The target is a CGNR zinc finger domain-containing protein from Rhodoferax sp.

Target sequence: MPTLETAGDLGHLGHLQQFVNTWSIPNDTRVVTDVLPGLLGDSAAWNALFPFALGAQDSHAAMLRLRDDLRATIADPSCLQGTLNAWLQKAALGMAVKVQDGLPVLHTTNPRHSAQGAILVIAMEAIGRGDWVRLKCCADCQWCFFDSSKNRSKRWCGMSKGGPEGRACGTIAKVRSFRERQKGA

Starting antibody Fv, numbered sequentially along each chain: VH: EVKLVESGGGLVQPGGSLRLSCATSGFTFSSYHMAWVRQPPGKALEWLAFIYTGDPVTTTDYSASVKGRFTISRDNSQSILYLQMNTLRAEDSATYYCARVKNLGLELDYWGQGTLVTVSA VL: QVLMTQTPLSLPVSLGDQASISCRSSQSVSLADVLNYLEWYLQKPGQSPKLLIYKASNRDSGVPDRFSGSGSGTDFTLKISRVEAEDLGVYYCFQTYELPFTFGGGTKLEIK

Computed backbone of the complex, before any changes:
């Protein structure tokens, strides 16, 4: 897992990020790697990464499709509404009201206790907080990262090249941004 | 260029066994899920099995018609996909295709030319 | 198990005709009629199948735009706007919504 900014601040959104990054293109090899099927077949490995268990409705096909569809919405926000609403309908999530600090707050529930539902609750809560727009796929290696920058302007994950034959993501843009801040200061 | 070449087909008695191989080249084999699909002569395609990426732990899915009798496996170091077929029946007679599963999907984007299995007394 | 029924079983055409092939599933292979886990393959005579359409309506790379897919839920259609000789063969739909994954019975596109 890359050590992106605000990793400790992500809470459960970090679990969504881990889930979508089960498919990756590591910088040191540039070879596609997909570890999700192995996790789905190994409950101990799954439970080591995620605080929600796989249920009977969390078939291999459904989980792979959810991961792929979530990545598509992160990469292209124009398909977010159709894609997420379809998955929300399937997951049969609930809504509840709680009072927090004297104020009513809406929150999303997962009455089926599915891993699909748990992931979608995380997505819904991130949308409700305005954090979803900061989740991006790297323009170079497609790693999904949380853009904590002030203007939500990052395009690359900032990972190193990973070895002599690799190429770091976003190096040219980082150098240009540094030079422009030096000028503007 | 992506290439998939099946081999190991032939004539076998009912109750017998065969091991099919699919030699692959032109892509990074370990990065792709793989499939076996069969087609009896003059009949429709039938999906048999997927094997997913992963090492050392791999997961698989099977059709009901072959579960318990057939075993899909892969050797990522040699870039070869296998199908071990046990307890063969006459209805297993078909051309057997290997296929590559597209990244971030389950569609079968490249297929081999097939190998014929005939189960006959 | 999801049963996939294709109609017609055989579709005789003249070159240049429009062709329309139906695939009907015994249960929905879509999420909310938006995400369609339905594919189309063409098997030309003496050849292995080739992917044409994925997610019901997206052409695979290199597939001519005379092929179009549509539909959702349980009813899907493949259209060929102007049939060419290279389009002849058997067309199969395939669902990857629910295990076991299943093909349709095929539709043979052939010359009258």
């Amino acid at each position: 897992m890359p050590t992106l900014e605000t990793a400790g601040d992500l809470g459960h959104l970090g679990h969504l990020q881990q889930f979508v990054n089960t498919w990756s293109i590591p910088n040191d090899t540039r070879v596609v790697t997909d570890v999700l099927p192995g996790l789905l077949g190994d409950s101990a490995a799954w439970n080591a990464l995620f605080p929600f268990a796989l249920g009977a409705q969390d078939s291999h096909a459904a989980m792979l499709r959810l991961r792929d569809d979530l990545r598509a919405t992160i990469a292209d926000p124009s398909c977010l509404q159709g894609t997420l609403n379809a998955w929300l309908q399937k997951a049969a999530l609930g809504m509840a009201v709680k009072v927090q600090d004297g104020l009513p707050v809406l929150h999303t529930t997962n009455p089926r206790h599915s891993a699909q539902g748990a992931i979608l609750v995380i997505a819904m809560e991130a949308i409700g907080r305005g954090d979803w727009v900061r989740l991006k796929c790297c323009a170079d290696c497609q790693w999904c990262f949380f853009d904590s920058s002030k203007n939500r302007s990052k395009r690359w994950c900032g990972m190193s090249k990973g070895g002599p034959e690799g190429r770091a993501c976003g190096t040219i843009a980082k150098v240009r941004s540094f030079r422009e801040r030096q000028k503007g200061a | 260029e992506v290439k998939l070449v099946e081999s190991g087909g032939g004539l076998v008695q009912p109750g017998g066994s065969l091991r099919l191989s699919c030699a692959t080249s032109g892509f990074t084999f370990s990065s792709y899920h793989m499939a076996w699909v069969r087609q009896p002569p003059g009949k429709a395609l039938e999906w048999l099995a997927f094997i997913y990426t992963g090492d050392p732990v791999t997961t698989t899915d099977y059709s009901a018609s072959v579960k318990g009798r057939f075993t899909i496996s892969r050797d990522n170091s040699q870039s070869i996909l296998y199908l071990q077929m046990n307890t063969l029946r006459a209805e297993d007679s078909a051309t057997y295709y290997c296929a590559r599963v597209k990244n971030l999907g389950l569609e079968l984007d490249y297929w081999g030319q097939g190998t014929l299995v005939t189960v006959s007394a | 198990q999801v049963l996939m029924t294709q109609t017609p079983l055989s579709l005789p055409v003249s070159l240049g005709d429009q062709a329309s092939i139906s695939c009907r599933s015994s249960q929905s292979v879509s999420l909310a009629d938006v995400l369609n886990y339905l594919e189309w393959y063409l098997q030309k005579p003496g050849q292995s199948p080739k992917l044409l359409i994925y997610k019901a309506s997206n052409r695979d790379s290199g597939v001519p735009d005379r092929f179009s897919g549509s539909g959702s839920g349980t009813d899907f259609t493949l259209k060929i706007s102007r049939v060419e000789a290279e389009d002849l063969g058997v067309y199969y739909c395939f669902q990857t919504y629910e295990l076991p994954f299943t093909f349709g019975g095929g539709t043979k596109l052939e010359i009258k």

Every structure here, and every gain, loss or tie in binding, is computed rather than measured.

## Candidate 1

Q: Heavy-chain T53 and T59 hydrogen-bond to the backbone of target D34 and P37, respectively. Light-chain Y37 bonds to target D69 and lies against R65, which light-chain T96 grazes. Would heavy-chain T53->Y + T59->Q with light-chain Y37->A + T96->Y beat the parent sequence at binding?

A: It is predicted to fall far short, with no reliable pose. Disturbing three hydrogen-bonding residues may be the cause, but no substitution can be singled out.

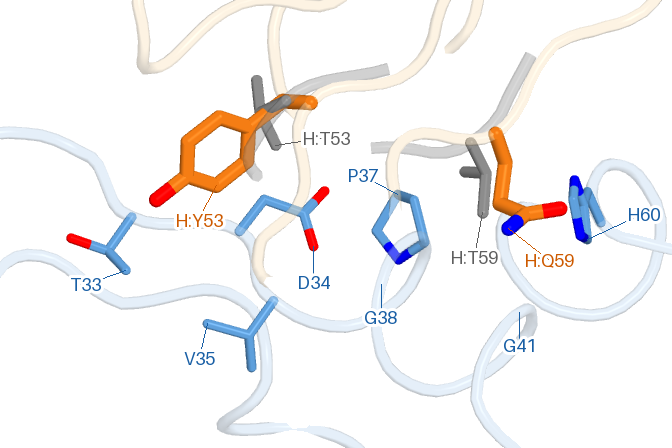
Heavy-chain T53->Y + T59->Q near target D34, P37 and H60, with old side chains gray, new ones orange and target residues blue. In every panel, a dashed line is a polar contact in that particular model; a bond that most other predictions lack is treated as absent in the text.

## Candidate 2

Q: Light-chain F101 in CDR-L3 just brushes target A61. How would F101->Y change the interaction?

A: Predicted binding stays about the same. Tyrosine also just brushes A61, so its hydroxyl seems to add little. Elsewhere, heavy-chain Y52 reaches target H60, and heavy-chain T59 loses its hydrogen bond.

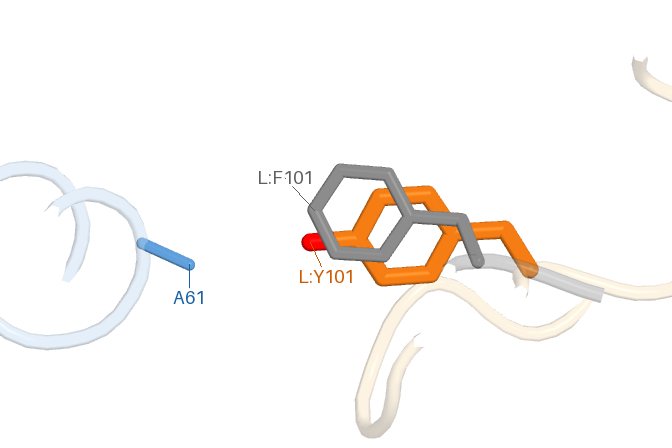
Light-chain F101->Y beside target A61.

## Candidate 3

Q: Heavy-chain T28 touches target V31, and heavy-chain S31 bonds to target V32's backbone. Light-chain L31 rests on target W87 and K90, and light-chain A32 on target A86. Verdict on heavy-chain T28->S + S31->I with light-chain L31->S + A32->I?

A: Strongly detrimental in the prediction, and no dependable pose emerges. Isoleucine lacks serine's hydroxyl and serine lacks leucine's nonpolar bulk, so both ends of the interface may suffer.

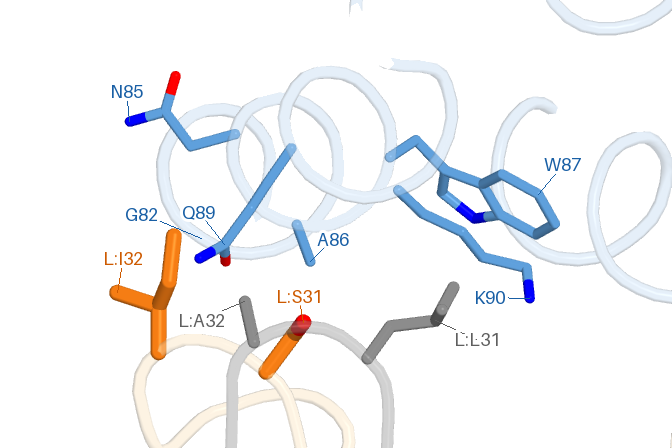
Light-chain L31->S + A32->I near target A86, W87 and K90.

## Candidate 4

Q: Heavy-chain S31 bonds to target V32, heavy-chain H33 bonds to target D34, and heavy-chain Y52 covers target P37 and L64. Light-chain L35 meets target T83 and A86. Will the target be bound less tightly after heavy-chain S31->D + H33->N + Y52->W with light-chain L35->H?

A: Yes, far less tightly, by prediction. The pose is too uncertain to show new contacts or reveal which substitution matters.

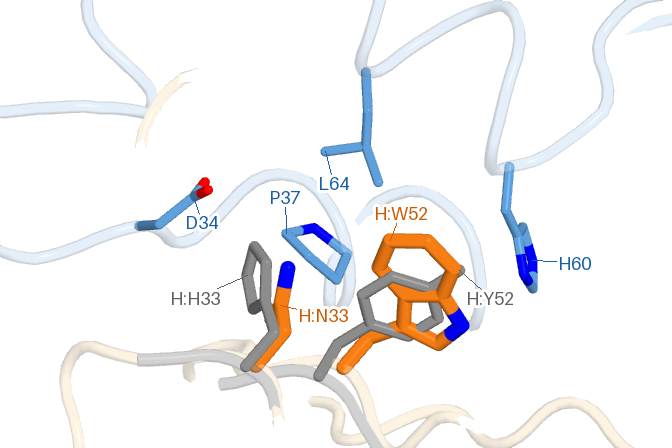
Heavy-chain H33->N + Y52->W, laid onto the parent's pose, near target D34, P37 and L64.

## Candidate 5

Q: The ring of heavy-chain Y52, in CDR-H2, lies against target P37 and L64. Assuming Y52->Q were built, would it outperform the parent sequence?

A: Probably not; it is predicted to bind more weakly. Glutamine keeps P37 and bonds to target G38's backbone but loses L64. The new hydrogen bond apparently cannot replace the ring's nonpolar contact.

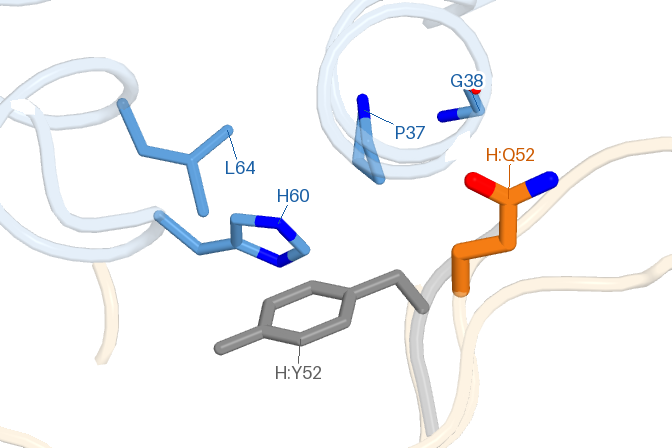
Heavy-chain Y52->Q near target P37, G38 and L64.

## Candidate 6

Q: How would heavy-chain Y52->F, at the same contact with target P37 and L64, change the interaction?

A: It likely wouldn't, according to the prediction. Phenylalanine keeps both contacts, suggesting that the ring does the work and the hydroxyl is dispensable.

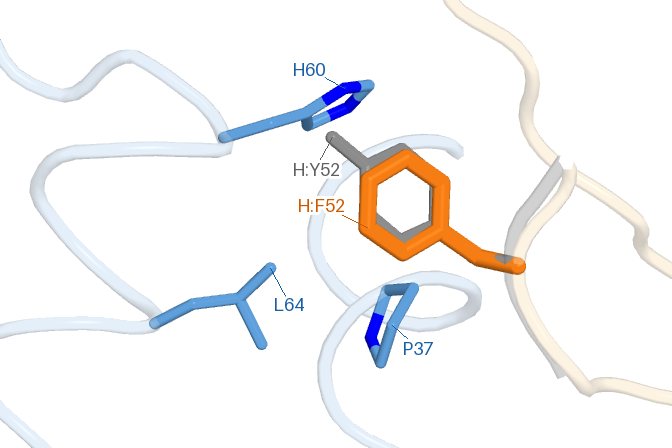
Heavy-chain Y52->F near target P37 and L64.

## Candidate 7

Q: Heavy-chain L106 in CDR-H3 only grazes target A61. Verdict on L106->F?

A: Beneficial, as computed, and this becomes the parent sequence. Phenylalanine settles against target A61, L64 and R65, plausibly because its larger ring covers more of the helix. Heavy-chain D61 also gains a hydrogen bond to target H60, while heavy-chain T28 leaves target V31.

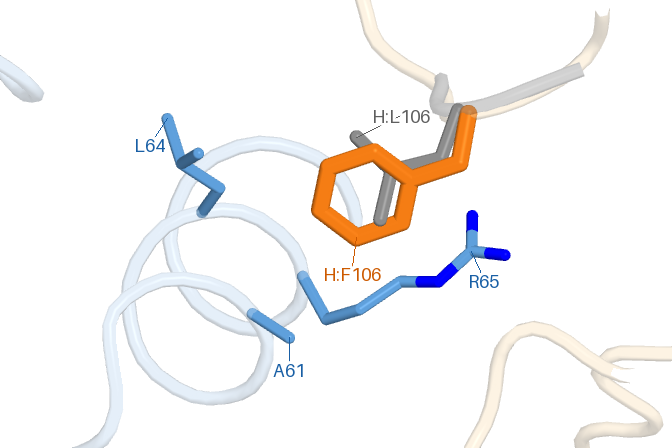
Heavy-chain L106->F beside target A61, L64 and R65.

## Candidate 8

Q: Heavy-chain V57 skims target G38, and heavy-chain T59 holds target P37 and H60. Light-chain A32 and L35 both meet target A86, with L35 also on target T83. Will binding be looser after heavy-chain V57->F + T59->H with light-chain A32->G + L35->Y?

A: Yes, it is predicted to be much looser. Heavy-chain F57 gains contact with target G38 and D42, but heavy-chain H59 keeps only H60. Light-chain G32 scarcely reaches A86, and light-chain Y35 shifts to target D69. Losing the P37 hydrogen bond and the fit around A86 probably outweighs the gains.

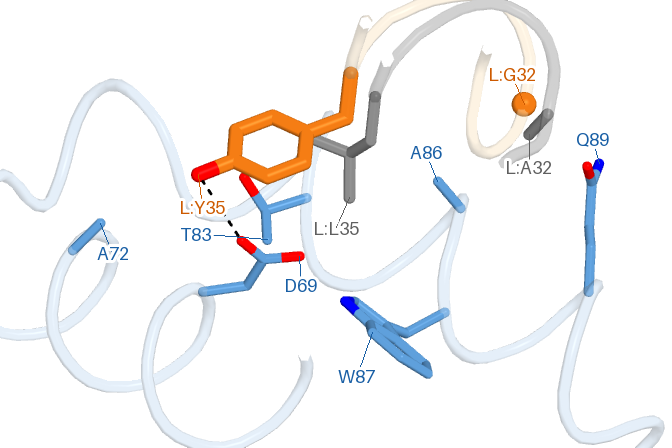
Light-chain A32->G + L35->Y near target D69, T83 and A86.

## Candidate 9

Q: Heavy-chain F106 lies across target A61, L64 and R65. Would an F106->D variant bind better than the parent sequence?

A: Probably not; predicted binding drops. Aspartate makes no lasting contact, even with positively charged R65, and new target contacts from heavy-chain N103 and L104 do not compensate. This patch seems to prefer a nonpolar partner.

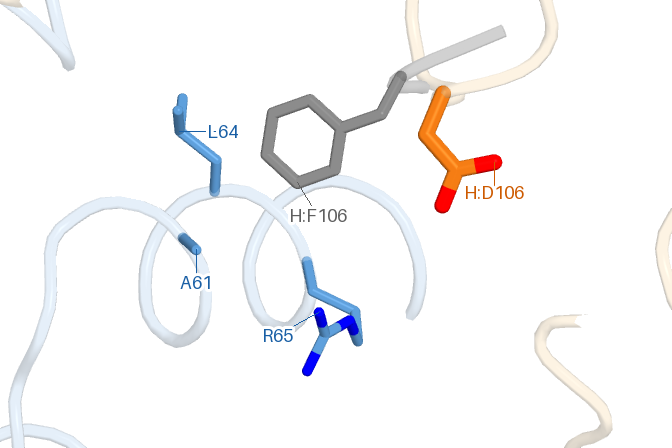
Heavy-chain F106->D near target A61, L64 and R65.

## Candidate 10

Q: With heavy-chain Y52 still resting on target P37 and L64, what would Y52->R do to the interaction?

A: It is predicted to weaken it greatly, leaving no trustworthy pose. A flexible, charged side chain presumably suits this nonpolar patch poorly.

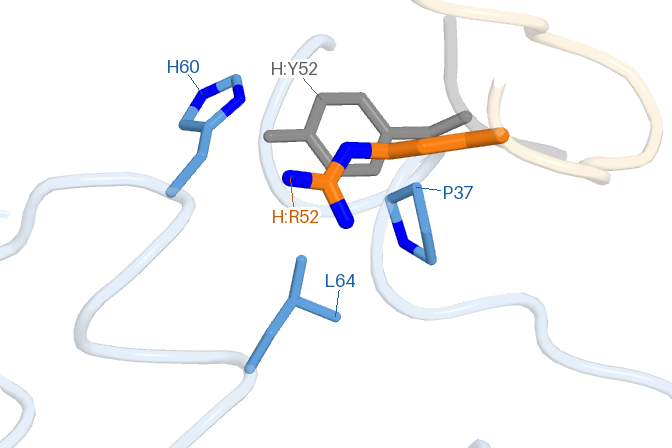
Heavy-chain Y52->R near target P37, H60 and L64.

## Candidate 11

Q: Light-chain T96 in CDR-L3 makes glancing contact with target R65. Verdict on T96->D?

A: Neutral in the prediction, so it is not kept. Aspartate forms a salt bridge with R65, and its backbone bonds to R65 too. The cost of stripping water from both charges may cancel the gain.

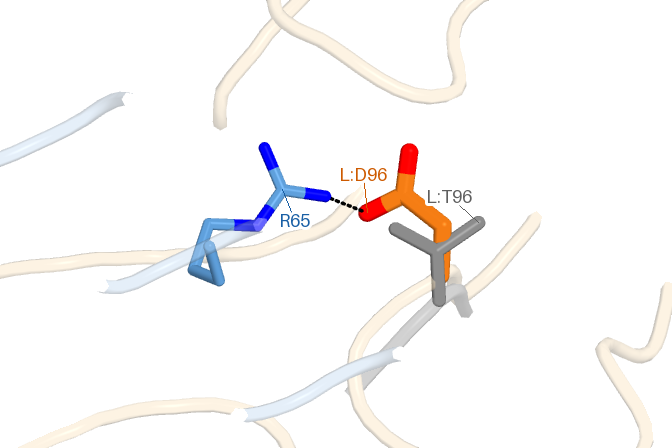
Light-chain T96->D beside target R65.

## Candidate 12

Q: Light-chain L99 in CDR-L3 has no persistent target contact. Will the target be held less tightly after L99->D?

A: No, more tightly, by prediction, and this becomes the parent sequence. Aspartate makes no lasting contact either, but heavy-chain Y52 and D61 now press against target H60. The effect may be indirect; the contacts do not show how it arises.

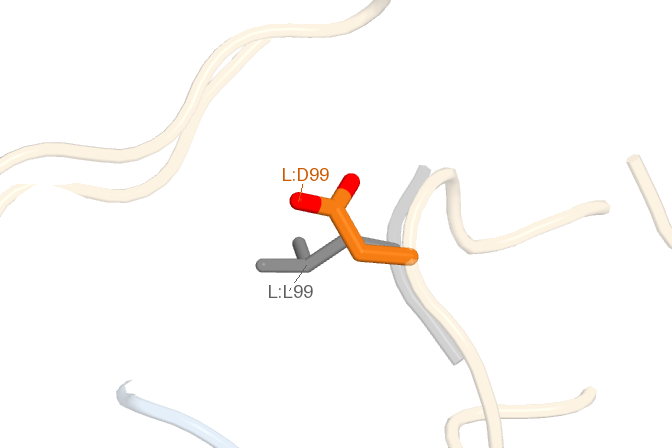
Light-chain L99->D, with no target residue close enough to draw.

## Candidate 13

Q: Heavy-chain V57 in CDR-H2 now has no consistent target contact. If V57->S were built, would it beat the parent sequence?

A: Probably not; they are predicted to be about even, and the parent stays. Serine also stays clear of the target, which likely explains the tie.

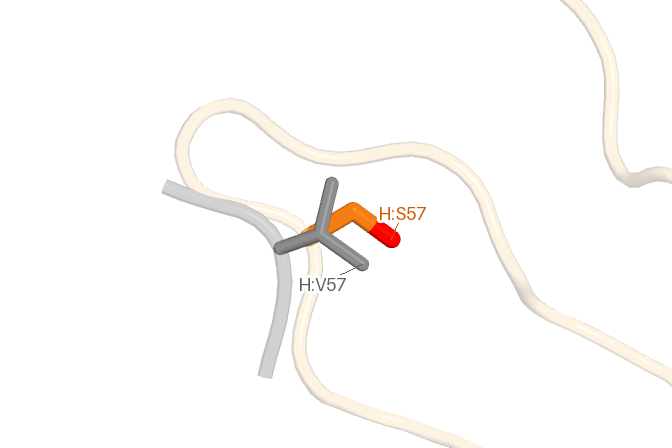
Heavy-chain V57->S, with no target residue close enough to draw.

## Candidate 14

Q: Heavy-chain G105 in CDR-H3 hydrogen-bonds through its backbone to target D68. How would G105->L affect the interaction?

A: It would weaken it sharply, as modelled. Leucine loses that bond and only grazes target R65, while heavy-chain L104 leaves target W23 and heavy-chain F106 leaves target L64. The loop probably needs glycine's small size or flexibility to sit so close.

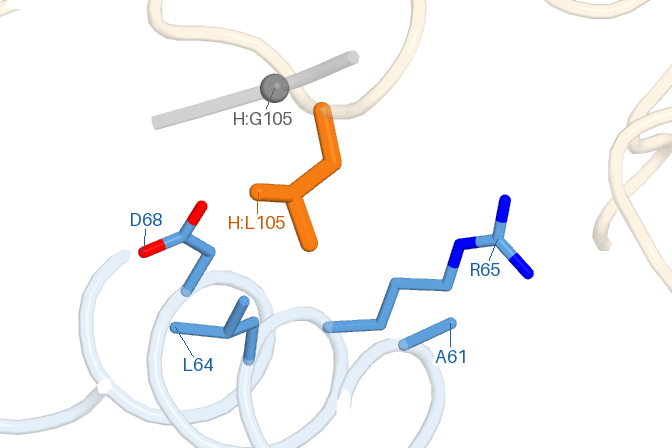
Heavy-chain G105->L near target R65 and D68.

## Candidate 15

Q: Heavy-chain V57 stays off the target, and heavy-chain F106 now touches target A61 and L64. Light-chain V34 rests on target G82, and light-chain Y97's backbone bonds to target R65. Verdict on heavy-chain V57->S + F106->L with light-chain V34->T + Y97->L?

A: Predicted to be beneficial, and all four are carried forward. Light-chain T34, close to valine in shape, keeps the G82 contact and adds a hydrogen bond to its backbone. Light-chain K55 gains a salt bridge to target D69. Heavy-chain L106 meets target A61 and R65, while heavy-chain S57 and light-chain L97 make no lasting contact. The new polar links may explain the gain, but no substitution earns individual credit, including the return to leucine.

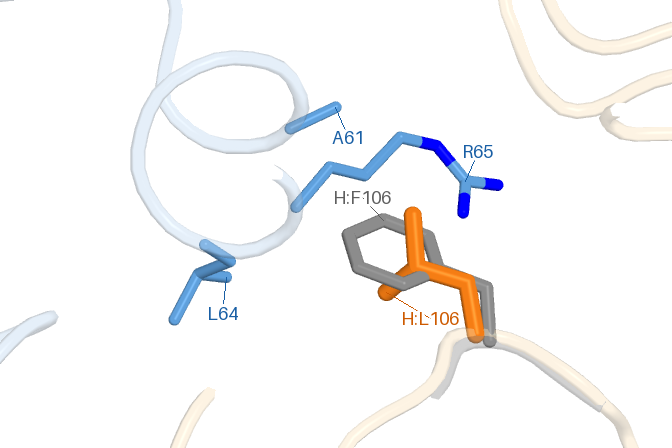
Heavy-chain F106->L beside target A61, L64 and R65.

## The overall best

Candidate 15 is predicted to bind far better than the start, with a confidently modelled interface. Its net substitutions are heavy-chain V57->S and light-chain V34->T + Y97->L + L99->D.

Final sequence: VH: EVKLVESGGGLVQPGGSLRLSCATSGFTFSSYHMAWVRQPPGKALEWLAFIYTGDPSTTTDYSASVKGRFTISRDNSQSILYLQMNTLRAEDSATYYCARVKNLGLELDYWGQGTLVTVSA VL: QVLMTQTPLSLPVSLGDQASISCRSSQSVSLADTLNYLEWYLQKPGQSPKLLIYKASNRDSGVPDRFSGSGSGTDFTLKISRVEAEDLGVYYCFQTLEDPFTFGGGTKLEIK

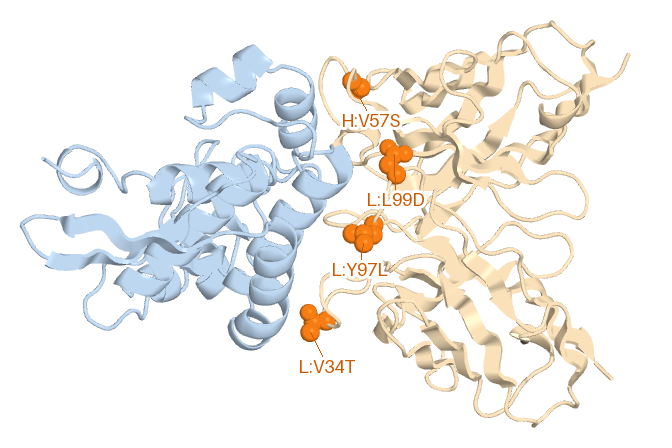
The final complex, with the target pale blue, the binder pale orange and side chains that differ from the start as orange spheres.

## What the target wants

The predictions favor tyrosine or phenylalanine at heavy-chain 52, against target P37 and L64, and glycine at heavy-chain 105, beside target D68. Heavy-chain 106 suits a nonpolar residue facing target A61 and R65: phenylalanine wins as a single substitution, though the best design has leucine.

The best model also retains hydrogen bonds from heavy-chain S31, H33, T53 and T59 to the target's V32 to P37 stretch, and from light-chain Y37 to target D69. Nonpolar light-chain L31, A32 and L35 cover the helix around target A86. These residues change only in groups, so their individual importance is uncertain. Aspartate is favored at light-chain 99, and threonine at light-chain 34 belongs to a favorable combination.

The predictions argue against glutamine or arginine at heavy-chain 52, bulk at heavy-chain 105, aspartate at heavy-chain 106, and replacing several hydrogen-bonding or closely fitted residues at once.